A tryptophan sits on a helix at the heart of this site, among valines, aromatic rings and charged side chains. The target is a DUF7344 domain-containing protein from Halobacteriales, possibly just one domain of it, and the binder is a nanobody.

Target sequence: MDLDEVLRAISNRERRFALYYLRERGSSSVERLADVVGTWLAVEDGTAPVDVEERDRLFRALRETHLPELSELGLVDYDPGAGDVSLVPPCGVVDPLLETTAALEQARRVPPSAEAAAARNDDAL

Starting nanobody: QVQLQESGGGLVQAGGSLRLSCAASGSIEDADAITWYRQAPGKQREWVATMPLLMPSRYASSVEGRFTLSRDNAKNTVYLQMNSLKPEDTAVYYCNLWRSGKQYWGQGTQVTVSS

Predicted complex (target, then binder):
């Protein structure tokens, strides 16, 4: 799998957050993955957790599009009959990329030195 | 079925602190998210903070830096520490737990911040 294919695969936010969860837990049901990823995406956006309708849309997107494509790329082992997915280890170039994108997601939410930055902003006003 | 009970609300002067508790009837360790909302009279319910599974907590911009989530898994309880309280924080505060595609709500606890 070449670098261009990896970058295209992880350019989708839903796939990145699905892969983040699988990196932490190794495996999941598709139902659990939809629940957790839906919540994580909402938190990342600074909003309330998604409702049941949006969670169900995410579940269908995972089952029908994301997980089959990630499986074709060899990033996950997906069993659609059982509704289970697991991360395929080791993944040399994908792990550093996902670690970097995960760090960038977190940095966008909470800037470095948030306490110091907040104090300076209050003083500047 | 999970039942949630908020407590710790009350009357406090501006600049003061208050700690809300949300006690669950079962384990909170694997909850997909635990969230605090608040609703002031005549306003829509407002998201305050979320403690998601396996990720750092996130706060609404209006409370960030002043409010802190924590938990005690042994007591199945989540806490919202509220510091530097302002009159604008006056509301009924609700605890919400997301698990297995379902939401569970507490009854709410009143927080009143006087000037």
């Amino acid at each position: 799998m070449d670098l261009d294919e990896v970058l295209r695969a992880i350019s989708n936010r839903e796939r990145r957050f699905a892969l983040y969860y699988l990196r932490e837990r190794g495996s999941s049901s598709v139902e659990r993955l939809a629940d957790v990823v839906g919540t994580w995406l909402a938190v990342e956006d600074g909003t309330a957790p998604v409702d049941v309708e949006e969670r169900d849309r995410l579940f269908r997107a995972l089952r029908e599009t994301h997980l089959p494509e990630l499986s074709e790329l060899g990033l996950v082992d997906y069993d659609p009959g059982a509704g289970d997915v697991s991360l395929v280890p080791p993944c040399g170039v994908v792990d550093p990329l996902l670690e970097t994108t995960a760090a960038l997601e977190q940095a966008r939410r909470v800037p470095p030195s948030a306490e110091a930055a907040a104090a300076r902003n209050d003083d500047a006003l | 079925q999970v039942q949630l009970q908020e407590s710790g609300g009350g009357l406090v002067q501006a600049g003061g602190s208050l700690r809300l508790s949300c006690a669950a009837s079962g384990s909170i360790e694997d909850a997909d998210a635990i969230t605090w909302y608040r609703q002031a009279p005549g306003k829509q319910r407002e998201w305050v903070a979320t403690m998601p599974l396996l990720m750092p907590s996130r706060y609404a911009s209006s409370v960030e830096g002043r409010f802190t989530l924590s938990r005690d898994n042994a007591k199945n309880t989540v806490y919202l520490q509220m510091n530097s309280l302002k009159p604008e924080d006056t509301a009924v505060y609700y605890c919400n737990l997301w698990r297995s595609g379902k939401q569970y709500w507490g009854q709410g606890t009143q927080v009143t911040v006087s000037s």

All structures and outcomes here are computed, with no assay behind them. Numbering is sequential along each chain, not an antibody scheme. Each mutant is made from, and compared with, the best design so far, called the template.

## Mutant 1

Q: Binder Leu54, in CDR2, rests against target Tyr21, Glu24, Arg25 and Trp40. What does L54N do?

A: It is predicted to impair binding greatly. The nanobody shifts, and of those partners Asn54 keeps only Arg25. A small amide probably covers this partly aromatic surface poorly.

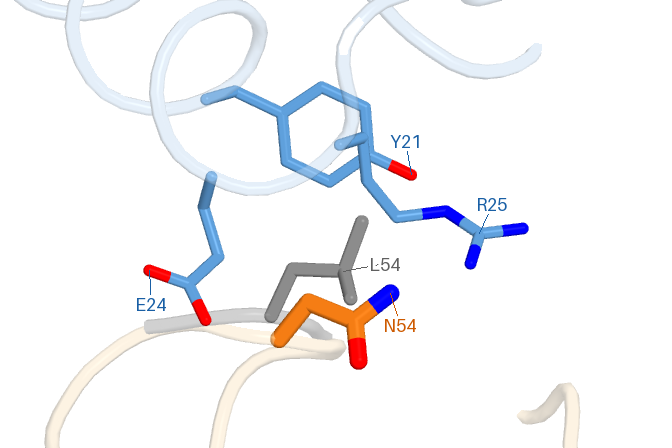
L54N, with the old binder laid onto the new pose: old side chain gray, new one orange, and target Tyr21, Glu24 and Arg25 blue. In every panel, a dashed line is a polar contact in that particular model; some don't hold up in repeat predictions, and the text doesn't count them.

## Mutant 2

Q: In CDR3, Trp98 grazes target Asp35, Val50 and Val52, and binder Ser100 grazes Asp35. How does W98V/S100N fare?

A: It comes out ahead in the prediction and becomes the template. In a shifted pose, binder Asn100 hydrogen-bonds to target Arg32 and, through backbone, Arg55, while binder Val98 brushes target Thr39. Either the new bonds or the reduced bulk could be responsible.

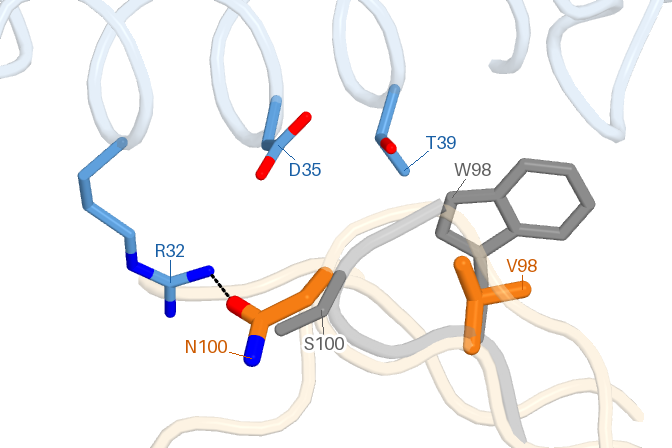
W98V/S100N near target Arg32, Asp35 and Thr39, with the old binder laid onto the new pose.

## Mutant 3

Q: Binder Thr50, in CDR2, touches target Val43, and binder Leu54 covers the patch around target Tyr21. What follows from T50V/L54R?

A: The mutant comes out far behind in the prediction, with no reliable placement. An arginine near target Arg25 may be repelled, though the substitutions cannot be separated.

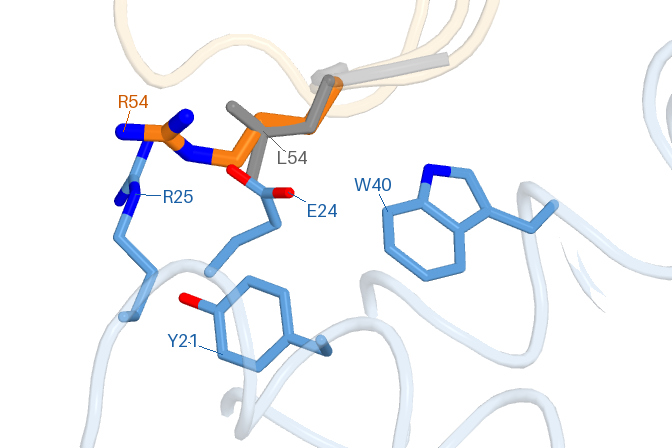
L54R laid onto the earlier pose, with target Tyr21, Glu24, Arg25 and Trp40.

## Mutant 4

Q: Leu53, in CDR2, contacts target Val36 and makes a backbone hydrogen bond to Trp40, while binder Thr50 meets target Val43. What about T50I/L53E?

A: The pair is predicted to impair binding severely. The pose moves, placing binder Ile50 on target Pro49. Binder Glu53 hydrogen-bonds to target Tyr21 and forms salt bridges with Arg25 and Arg32, but leaves Val36. Binder Asp30 loses its bridge to target Arg25, and binder Asn100 its bond to Arg32, so the glutamate may merely take over existing partners.

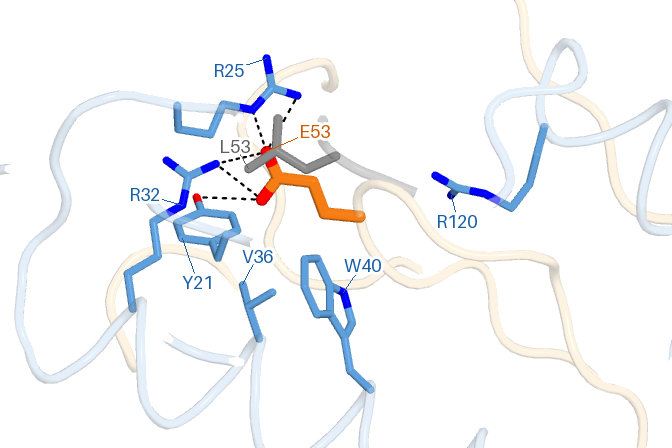
L53E with target Tyr21, Arg25, Arg32, Val36 and Trp40.

## Mutant 5

Q: Asp32, in CDR1, forms a salt bridge with target Arg32 and touches Thr39. What does D32R do?

A: It falls far behind in the prediction, and no dependable complex emerges. The likely cause is a positive charge facing the target's arginine.

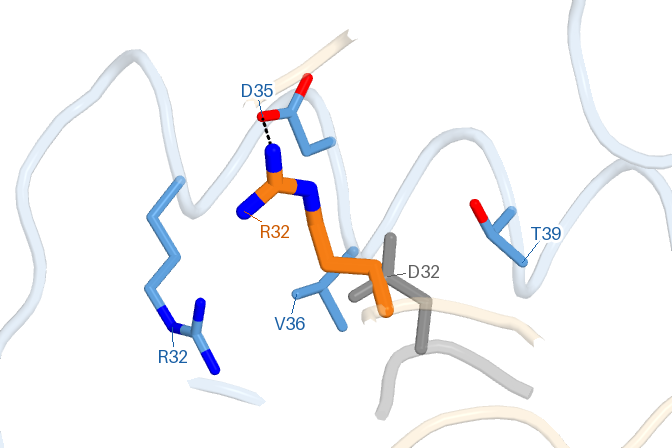
D32R with target Arg32, Asp35, Val36 and Thr39.

## Mutant 6

Q: Binder Leu53 lies against target Val36. How does L53F compare?

A: It is predicted to impair binding. Phe53 keeps the leucine's contacts and adds target Tyr21, but the binder's Asp30 salt bridge and Asn100 bond to target Arg32 disappear. The larger ring may disturb its neighbours.

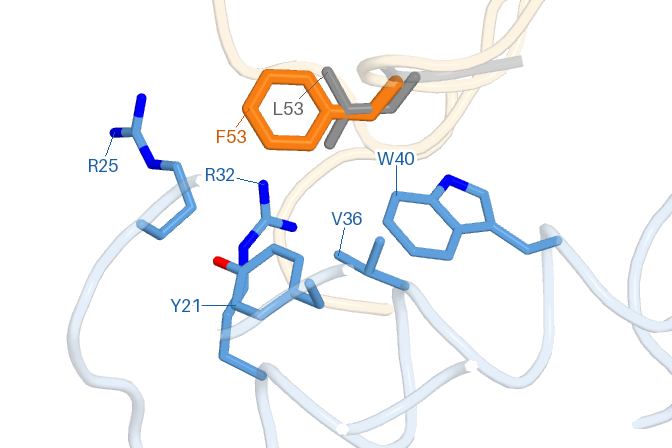
L53F with target Tyr21, Arg25, Arg32, Val36 and Trp40.

## Mutant 7

Q: What if that same leucine on target Val36 becomes glutamine, L53Q?

A: The prediction puts it far behind. The backbone bond to target Trp40 survives, but the Val36 contact goes, along with the same links from binder Asp30 and Asn100. The position seems to suit a medium-sized hydrophobic side chain.

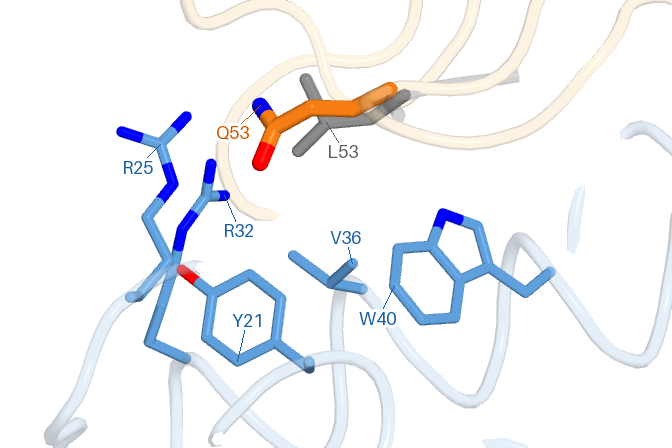
L53Q with target Tyr21, Arg25, Arg32, Val36 and Trp40.

## Mutant 8

Q: Binder Leu54 sits by target Tyr21 and Trp40, and binder Asn100 bonds to target Arg32 and Arg55. What comes of L54W/N100K?

A: It is predicted to impair binding greatly, leaving the pose uncertain. Tryptophan may be too bulky, lysine may be repelled by the arginines, or both.

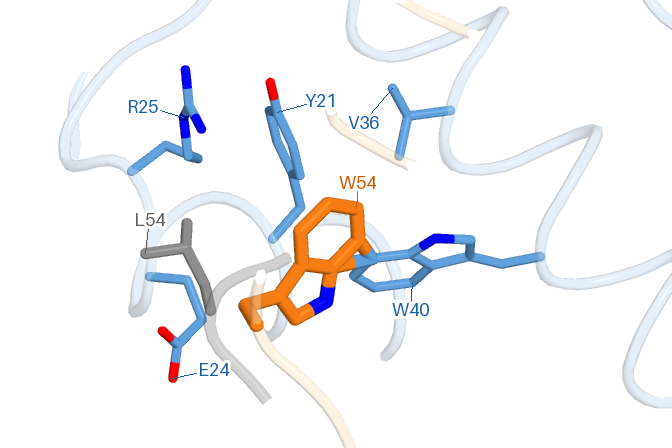
L54W with target Tyr21, Glu24, Arg25 and Trp40.

## Mutant 9

Q: Met55, in CDR2, leans on target Trp40, and Gln103, in CDR3, on target Pro49. How does M55R/Q103E do?

A: It is predicted to improve binding and is the new template. Binder Arg55 keeps Trp40, reaches target Phe17 and forms a salt bridge with Glu44. Binder Glu103 and Val98 now contact target Val50. Arginine's long stem and charged tip plausibly suit aromatics beside an acid, although neither substitution is tested alone.

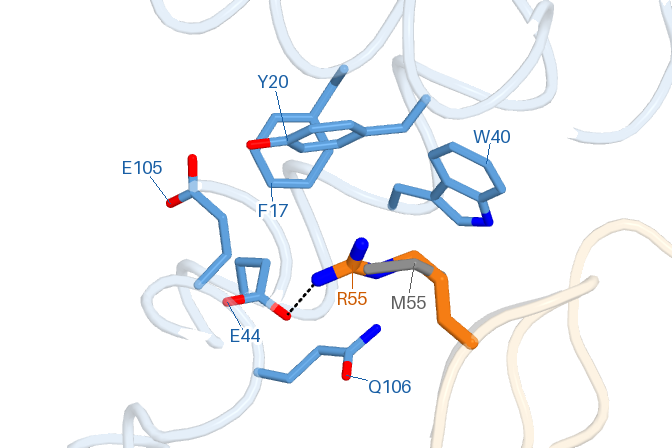
M55R with target Phe17, Tyr20, Trp40 and Glu44.

## Mutant 10

Q: Pro56, in CDR2, touches target Gln106. What does P56L do?

A: It comes out far behind in the prediction, without a trustworthy pose. Proline's rigid ring may be needed to shape the loop.

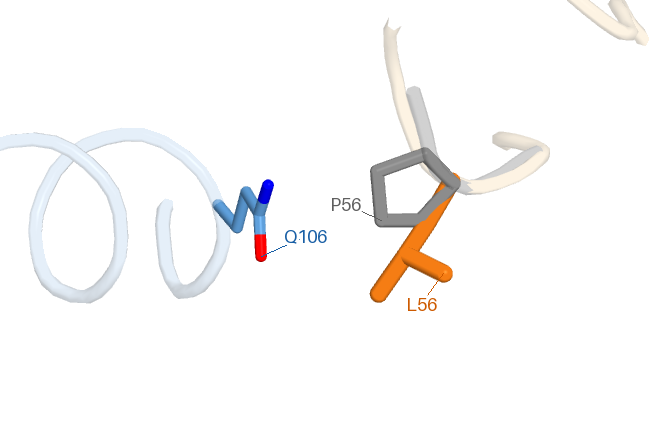
P56L laid onto the earlier pose, with target Gln106.

## Mutant 11

Q: Ala33, in CDR1, just reaches target Thr39, and binder Arg55 engages target Phe17, Trp40 and Glu44. What about A33V/R55W?

A: Predicted binding is about unchanged, so the template stays. Binder Val33 contacts target Thr39 and Pro49. Binder Trp55 extends onto target Tyr20, Glu105 and Gln106, and trades the Glu44 salt bridge for a hydrogen bond. Losses may offset the added packing: binder Leu54 leaves target Trp40, and binder Asn100 releases target Arg32.

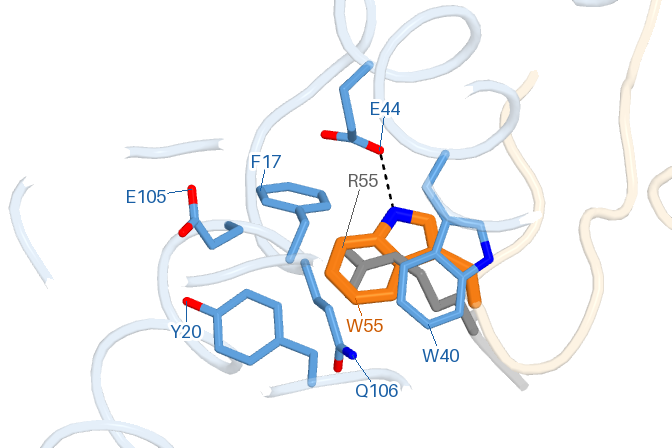
R55W with target Phe17, Tyr20, Trp40, Glu44, Glu105 and Gln106.

## Mutant 12

Q: Binder Asp32 pairs with target Arg32, touches Thr39 and lies near the like-charged Asp35. What does D32E change?

A: It comes out ahead in the prediction and is carried forward. Glu32 keeps those neighbours and now packs against target Asp35 and Val36. The extra methylene probably gives a closer fit, outweighing contacts lost elsewhere, including binder Asn100's bond to target Arg32.

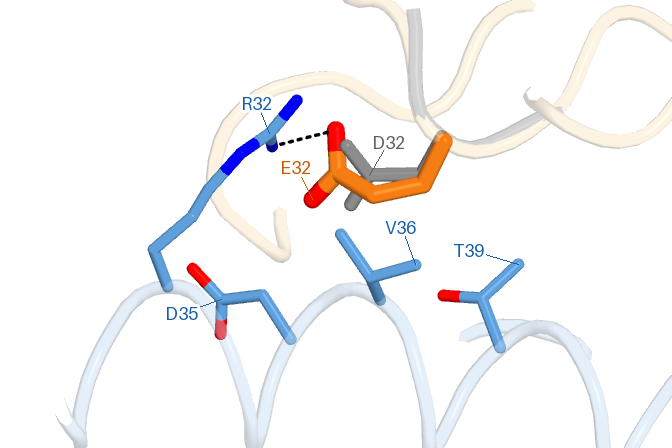
D32E with target Arg32, Asp35, Val36 and Thr39.

## Mutant 13

Q: Pro52, in CDR2, only skims target Trp40. How does P52D fare?

A: It is predicted to impair binding severely, and no clear docking emerges. So light a contact does not explain this; loop shape or the cost of burying a charge might.

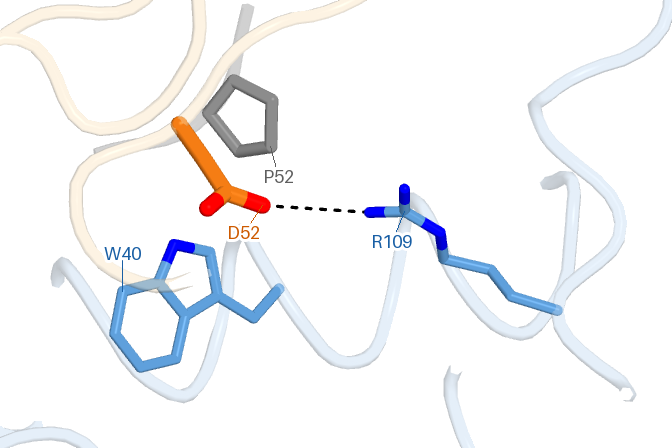
P52D with target Trp40 and Arg109.

## Mutant 14

Q: Binder Glu32 bridges to target Arg32, and binder Glu103 rests on target Val50. What does E32W/E103Y do?

A: The pair lands far behind in the prediction, its placement unresolved. Losing the salt bridge is a plausible cause, but the tyrosine may contribute.

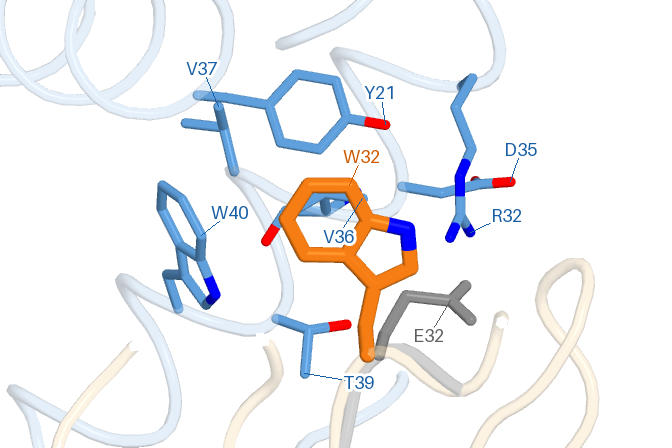
E32W laid onto the earlier pose, with target Arg32, Asp35, Val36 and Thr39.

## Mutant 15

Q: Binder Glu32 lies close to both target Arg32 and Asp35. What happens with E32R?

A: It is predicted to impair binding greatly, with no convincing pose. As with D32R, pairing with the target's arginine appears to matter more than complementing its aspartate.

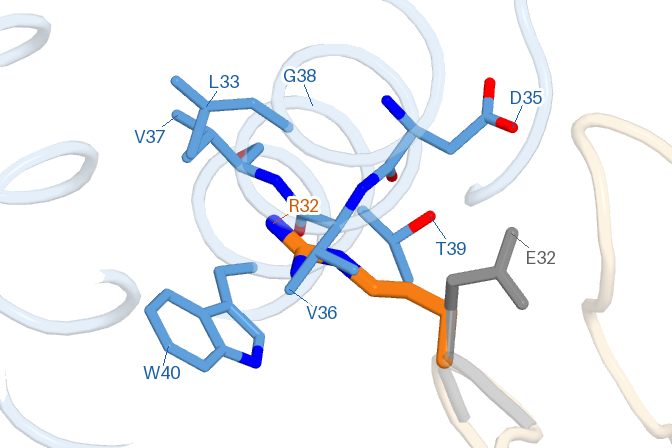
E32R laid onto the earlier pose, with target Asp35, Val36, Thr39 and Trp40.

## Mutant 16

Q: Gly101, in CDR3, lightly touches target Asp35 and Val50. What does G101Q do?

A: It comes out about level in the prediction and is not kept. Gln101 hydrogen-bonds to target Thr39 and the Asp35 backbone, and lies against target Asp35 and Arg55. These bonds may only repay the cost of displacing water.

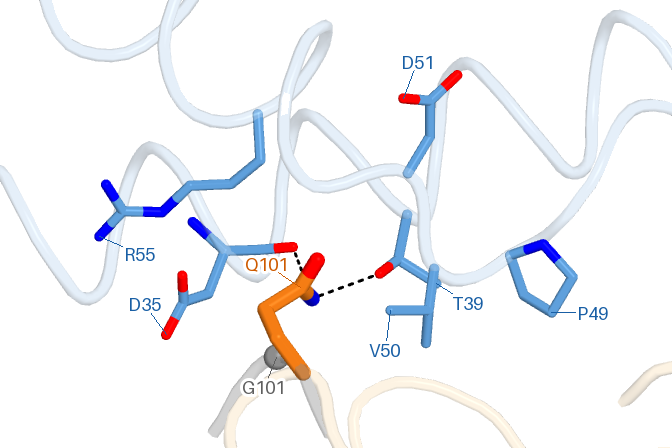
G101Q with target Asp35, Thr39, Val50 and Arg55.

## The resulting design

The best design carries D32E/M55R/W98V/S100N/Q103E and comes out far ahead of the start in the prediction, with a confidently modelled interface.

Final sequence: QVQLQESGGGLVQAGGSLRLSCAASGSIEDAEAITWYRQAPGKQREWVATMPLLRPSRYASSVEGRFTLSRDNAKNTVYLQMNSLKPEDTAVYYCNLVRNGKEYWGQGTQVTVSS

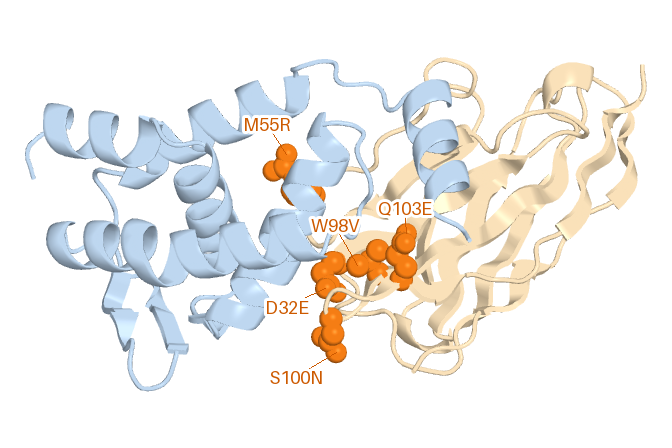
The whole final complex, target pale blue and binder pale orange, with side chains that differ from the start as orange spheres.

The predictions favor acids in CDR1: Asp30 facing target Arg25, and glutamate over aspartate at binder position 32, facing target Arg32. In CDR2 they favor Leu53 on target Val36, binder Leu54 on target Tyr21, Glu24 and Arg25, and prolines at binder positions 52 and 56. Binder position 55 appears to suit a large side chain that covers target Phe17 and Trp40 while bonding to Glu44. CDR3 seems more tolerant, and its Val98, Asn100 and Glu103 are supported only as parts of pairs.

Avoid a positive charge at binder position 32, polar or bulky replacements for the leucines, and removal of either proline. Extra contacts alone do not ensure better predicted binding.